# Shaping a minibinder against XkdR

The target is XkdR, a bacterial protein of the phage-like element PBSX. Its binding site is a largely hydrophobic patch of strands, bordered by loops and a positively charged helical segment.

Target sequence: MRLSEAIKHLAVGAVDAESPVELLPAEVVSVSPVEIKLKENSKLIIPEDAIIIPKRMQSGGDDALEPGDRLMTAALTGGQSFFILDKV

Starting minibinder, 80 residues: QTVKEQFILLNAEIIKYIGMGNVEKAVEVIKEFVKKLKQVPDEKERDRLLRTLESIIEGAAPNKKETEFYLNLVKELLNQ

Computed backbone of the complex, before any changes:
Amino acid sequence: MRLSEAIKHLAVGAVDAESPVELLPAEVVSVSPVEIKLKENSKLIIPEDAIIIPKRMQSGGDDALEPGDRLMTAALTGGQSFFILDKV
Amino acid sequence: QTVKEQFILLNAEIIKYIGMGNVEKAVEVIKEFVKKLKQVPDEKERDRLLRTLESIIEGAAPNKKETEFYLNLVKELLNQ
């Protein structure tokens, strides 16, 4: 086991022993419908029905998403939804 | 950690505890969220952060009763 892997394991354990949430950078691919791609796996397109989009970022909102917007998202282990947390 | 990063992490914890059904810990993190929110000087930034939290609660809570519970908690904390 590499030291970097041991540090990652300890950090997760020190913060929370319960199922972790993952923070996943993403980019908006389209907005009608909304689709995003994960930075770590840009071949995987996440469809709108799997995304929780804050009202302010929906069409007509004060901060509506546009293609190319960079996002931080969160996913719960075992869950199917990606929460948009903020533009980054 | 920047202020934005702190709120991103708080929202992630709220998603986690609501998703796990751990109401007691979810309430604890929401209290911390609102406490820090009150320390943000810019009104538009506070509103932006608050509306994001509200959307997260609506998406993460399993039913209307829990959604209303958490949203009412947020309102109550803002009035303190």

None of these binders has been made or tested, and all structures and outcomes are computed. Each trial mutates the running best, initially the starting design, and is compared with it. Target residues are always marked as such; all others belong to the binder.

## Helix 3 and the polar edges

Problem: In trial 1, S55I replaces a helix 3 serine that rests against target P54 and hydrogen-bonds to the backbone of target K55. In predicted binding, is this an improvement or a regression?

Solution: A large regression, with no reliable placement on the target. Isoleucine cannot make the hydroxyl's hydrogen bond, and its branched bulk probably crowds this close approach.

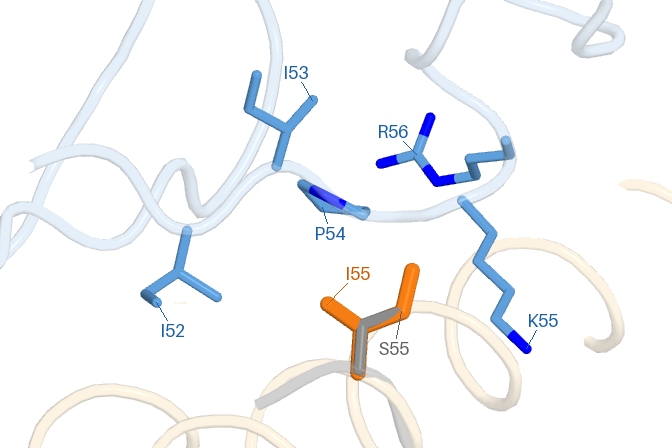
S55I is overlaid on the earlier pose near target P54 and K55, with the old side chain gray, the new one orange and target residues blue. The close-ups each come from a single predicted structure, whose polar contacts are dashed; the text goes by what most predictions agree on, which may be fewer bonds.

Problem: Trial 2 combines K4F, Y17F and R48M. On helix 1, K4 touches target D86 and hydrogen-bonds to the backbone of target K87, while Y17 has no lasting contact. On helix 3, R48 lies against target R56 and forms a salt bridge with target D86. Do these mutations make the association less stable?

Solution: Yes, it is predicted to be much less stable, and the new contacts are uncertain. Removing two positive side chains near target D86 is a plausible cause, though neither is tested alone.

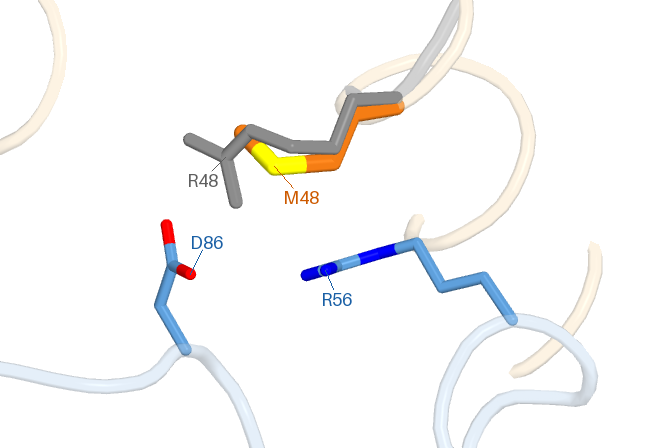
R48M is overlaid on the earlier pose beside target R56 and D86.

Problem: In trial 3, E58K reverses a helix 3 charge that only grazes target K55. How does it affect recognition of the target?

Solution: Predicted recognition suffers greatly, and no dependable complex emerges. Charges act without tight packing, so a lysine here may be repelled by target K55.

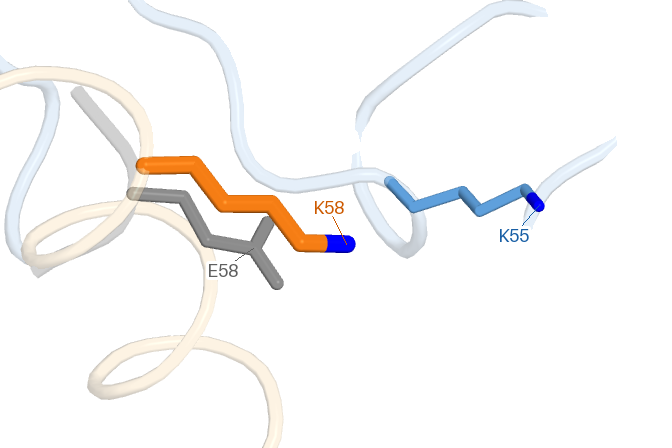
E58K is shown beside target K55.

Problem: Trial 4 makes Y17H, at a helix 1 position with no persistent partner. Is this variant going to bind worse?

Solution: No, it is expected to bind about equally, and the running best keeps Y17. Histidine finds no lasting contact either, which probably explains the tolerance.

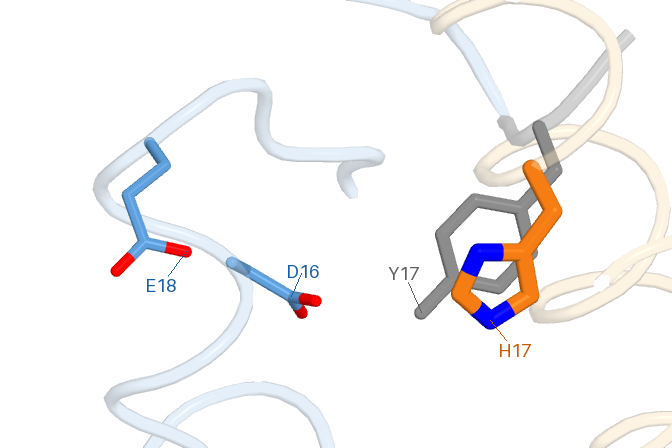
Y17H is shown with target D16 and E18.

Problem: Trial 5 joins K16E, S55T and E58R. K16, on helix 1, brushes target S19, V21 and L76; S55 bonds to the backbone of target K55, a residue that E58 skims. Do they render the binder less effective?

Solution: Yes, it is modelled as less effective, with no clear docking position. Arginine may be repelled by target K55 and threonine may crowd target P54, but neither effect can be separated from K16E.

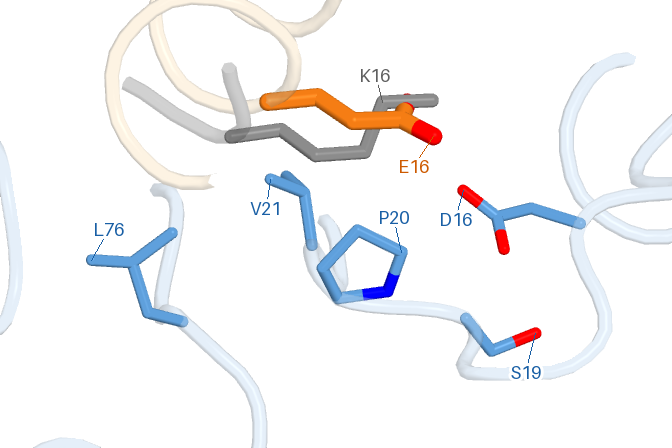
K16E is shown with target S19, V21 and L76.

## The hydrophobic strands and their borders

Problem: Trial 6 brings A12I, I15D and S55Y. On helix 1, A12 lightly meets target V21 and L23, and I15 sits against target L76 and F83. S55 adjoins target P54. Would these mutations make the binder better?

Solution: Probably not; predicted binding is far worse, and the placement is unresolved. Burying aspartate among hydrophobic residues is usually costly, and the two enlarged side chains could add crowding.

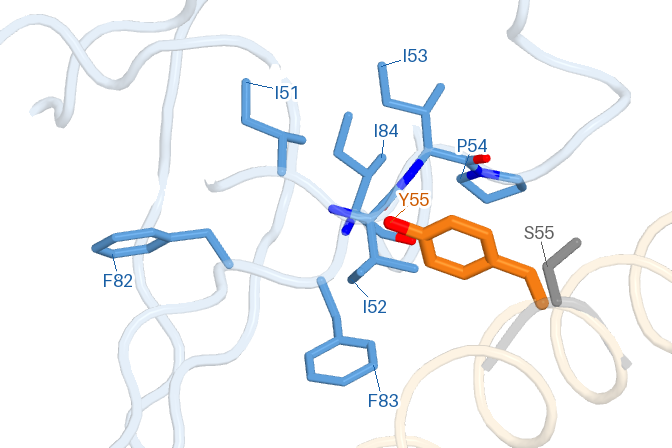
S55Y is overlaid on the earlier pose near target I52, P54 and F83.

Problem: Trial 7 pairs N11I with R48Y. N11, on helix 1, just reaches target L85, while R48 touches target R56 and pairs with target D86. Is the variant an improvement or a regression?

Solution: A large predicted regression, leaving no trustworthy contacts to inspect. As with R48M, the salt bridge cannot form, which may matter, although N11I could also contribute.

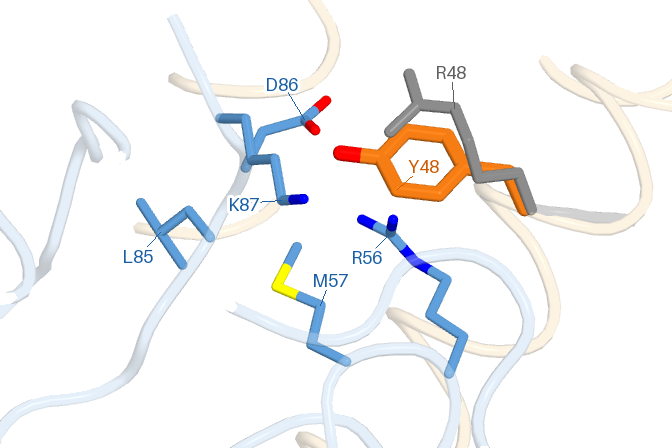
R48Y is overlaid on the earlier pose near target R56 and D86.

Problem: In trial 8, G59K changes a helix 3 glycine in faint contact with target I52 and F83. Does it make the association less stable?

Solution: Yes, computed stability falls sharply, and the binder finds no settled position. Glycine probably lets the helix approach a hydrophobic surface that has little room for a long, charged side chain.

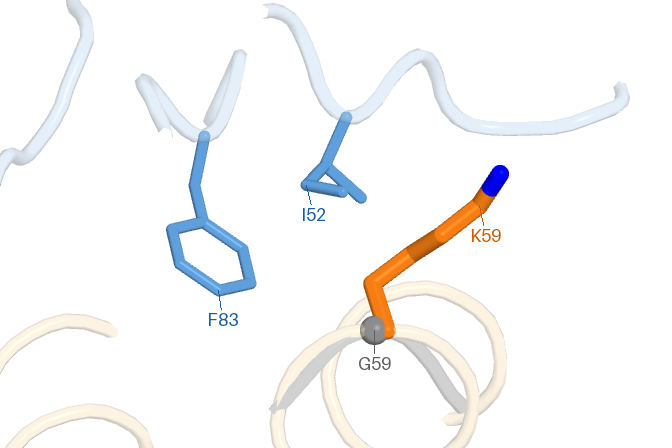
G59K is overlaid on the earlier pose beside target I52 and F83.

Problem: Trial 9 makes I8L and Y17K on helix 1. I8 nestles against target M72, L85 and D86, whereas Y17 has no regular partner. What happens to recognition?

Solution: It is predicted to suffer badly, with no convincing bound arrangement. Leucine branches differently from isoleucine and may fit poorly. Still, tolerance of histidine at position 17 does not prove that lysine is harmless there.

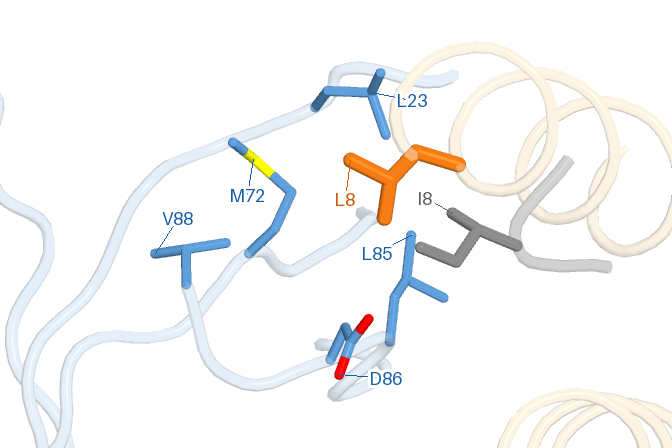
I8L is shown with target M72, L85 and D86.

Problem: Trial 10 combines M20H and A60Y. M20, on helix 1, skims target E18 and S19, and A60, on helix 3, lies against target F83. Is this variant going to bind worse?

Solution: Yes, far worse in the prediction, and its contacts cannot be assigned. Tyrosine may be too large for the space beside target F83, though M20H may share responsibility.

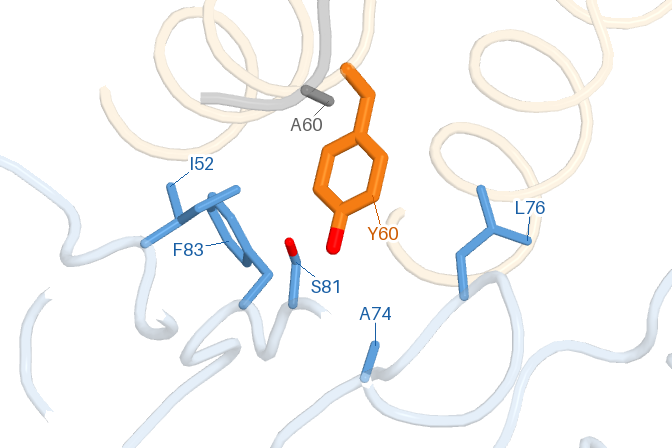
A60Y is shown with target L76 and F83.

Problem: Trial 11 pairs A12V with I56V. A12 grazes target V21 and L23, and I56, on helix 3, grazes target F83 and L85. Do they render the binder less effective?

Solution: No, it is predicted to be more effective, and both mutations enter the running best. The binder shifts, V12 packs against target V21 and L23, and N11 settles onto target L85. V56 remains in light contact with target F83 and L85. Closer packing along helix 1 may explain the gain, but either mutation could drive it.

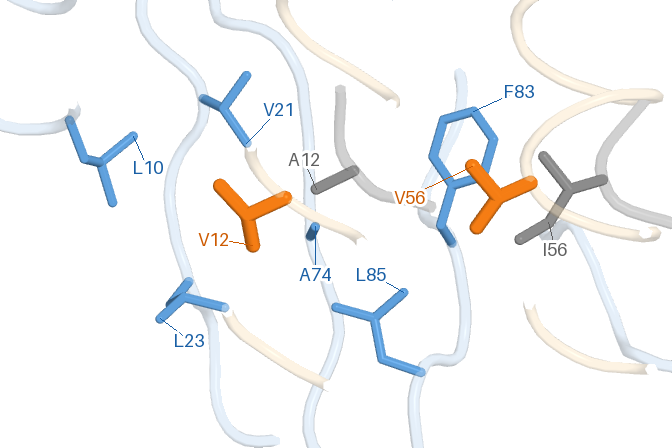
A12V and I56V are shown with target V21, L23, F83 and L85.

## The charged rim

Problem: Trial 12 makes K4Y, V29E and D47A. K4 engages target D86 and K87, V29 on helix 2 has no consistent target contact, and D47 on helix 3 brushes target R56. Would they make the binder better?

Solution: Probably not; modelled binding is far worse, with no well-defined complex. K4Y and D47A each remove a charge complementary to the nearby target, and V29E might disturb the binder's own fold.

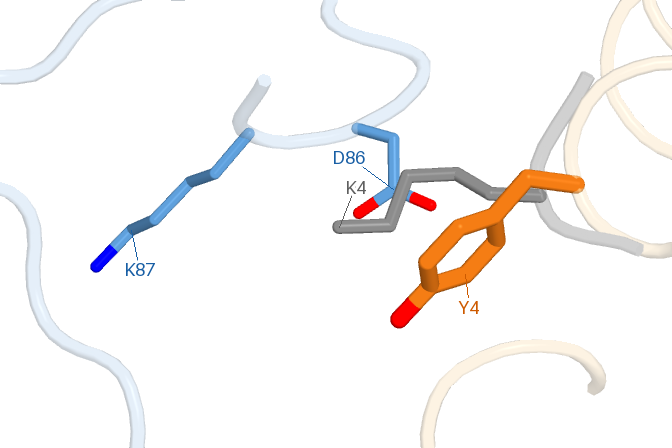
K4Y is overlaid on the earlier pose beside target D86 and K87.

Problem: In trial 13, R51D reverses a helix 3 charge in slight contact with target P54 and R56. Is it an improvement or a regression?

Solution: A large predicted improvement, and D51 is carried forward. The binder repositions, and the aspartate fits against target P54, K55 and R56. It hydrogen-bonds to the backbone of the latter two and forms a salt bridge with target R56. The likely reason is that attraction replaces repulsion, while the short carboxylate side chain suits exposed backbone NH groups.

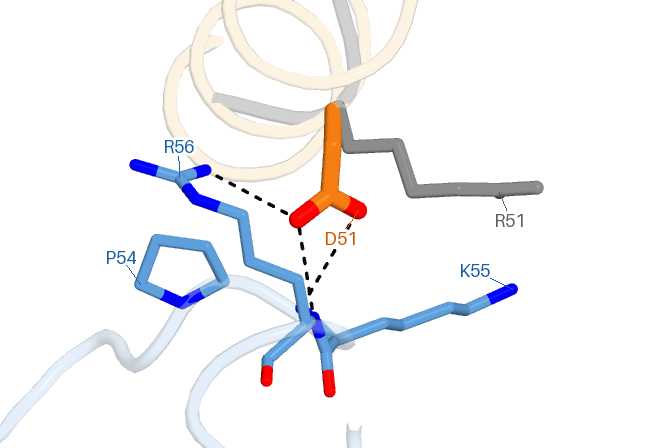
R51D is shown with target P54, K55 and R56.

## Along helix 1 and across the site

Problem: Trial 14 makes N11R and V12M on helix 1. N11 now rests on target L85, and V12 on target V21 and L23. Do these mutations make the association less stable?

Solution: Yes, it is expected to be much less stable, and no credible placement appears. Both side chains are longer and may hold the helix off the strands, with arginine also bringing charge to a hydrophobic surface.

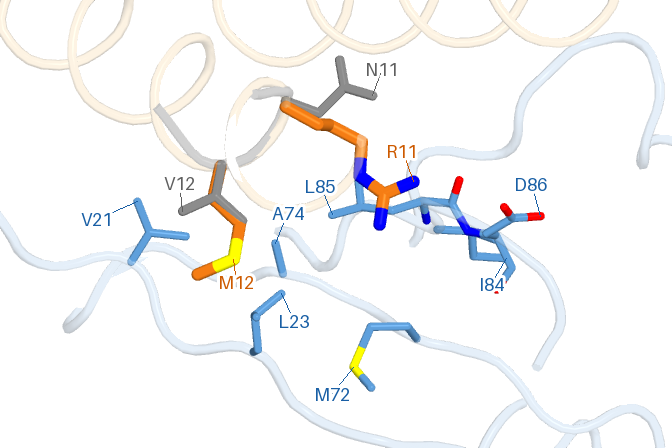
V12M and N11R are overlaid on the earlier pose near target V21, L23 and L85.

Problem: Trial 15 combines L9I, D51P and A60L. L9, on helix 1, just reaches target L23, D51 bonds to target K55 and R56, and A60 meets target F83. How is recognition affected?

Solution: Predicted recognition suffers, so the running best stands. I9 packs against target L10, and L60 against target L76 and F83, but P51 only skims target P54, K55 and R56. I8 also loses its packing with target L23, as does N11 with target L85. These losses, including aspartate's polar bonds, probably outweigh the added hydrophobic contact.

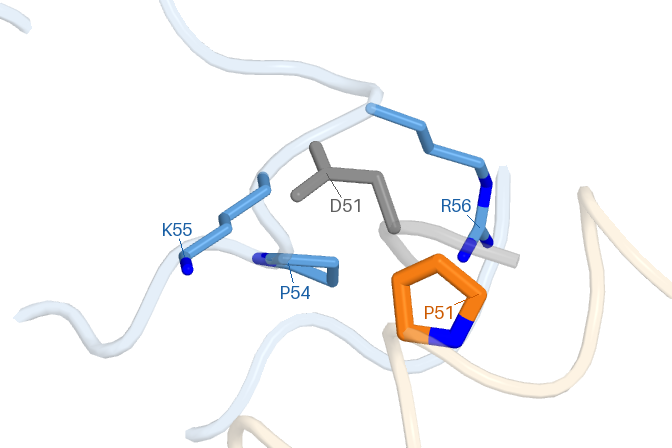
D51P is shown with target P54, K55 and R56.

Problem: Trial 16 makes Q1S, V12A and G19V. Neither Q1, in the opening loop, nor G19, on helix 1, has a stable target contact, while V12 lies against target V21 and L23. Would they make the binder better?

Solution: Probably, yes; predicted binding improves, and all three are kept. V19 packs against target P20 and L76, and M20 also settles onto target P20. A12 retains contact with target L23, while S1 has no lasting partner. The extended hydrophobic patch is a plausible cause, though G19V is not tested alone.

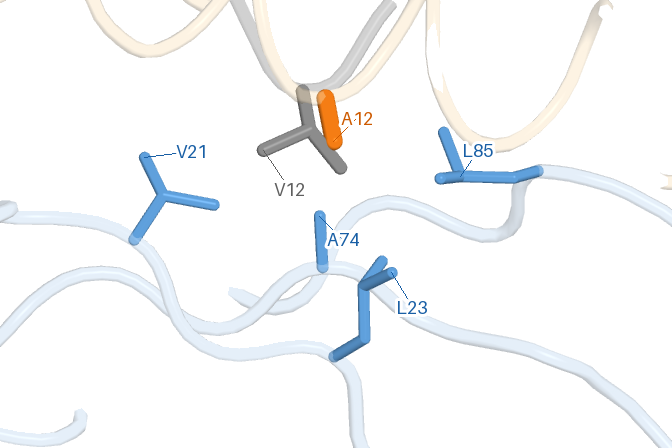
V12A is shown with target V21 and L23.

## The whole interface

The overall best is the trial 16 design, predicted to bind far better than the start through a confidently modelled interface. It carries Q1S, G19V, R51D and I56V, with position 12 back at alanine.

Final sequence: STVKEQFILLNAEIIKYIVMGNVEKAVEVIKEFVKKLKQVPDEKERDRLLDTLESVIEGAAPNKKETEFYLNLVKELLNQ

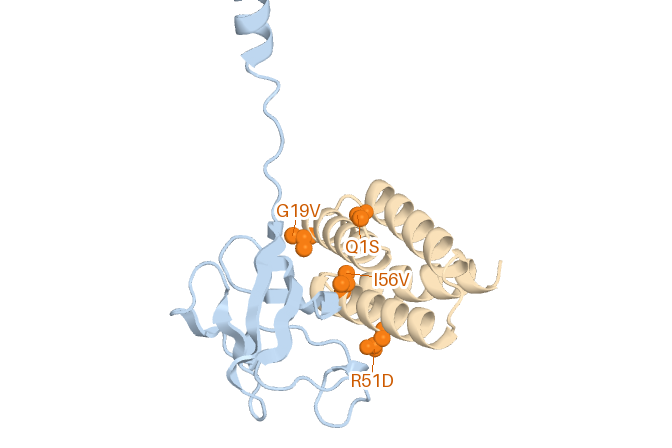
The final complex shows the target in pale blue and the binder in pale orange, with side chains that differ from the start as orange spheres.

On helix 1, the predictions favor a hydrophobic stripe of moderate size. I8 covers target L23, M72 and L85, I15 meets target V21 and F83, and V19 reaches target P20 and L76, with K16 and M20 also against target P20. N11 and a small residue at 12, alanine or valine, fill in between, while K4 sits by target D86 and bonds to the backbone of target K87.

On helix 3, they favor polar partners for the target's P54 to R56 segment. Aspartate at 51 has the clearest support, since it improves predicted binding on its own. R48 and T52 also engage target R56, although the final model no longer shows R48's salt bridge to target D86. Small residues suit the close approaches: serine at 55, glycine at 59 and alanine at 60.

The predictions argue against positive charge at 51 or 58, isoleucine at 55 and lysine at 59. With less certainty, because those mutations come in groups, they also disfavor charge at 15, long side chains at 11 and 12, bulk at 60, and replacing K4, I8 or R48.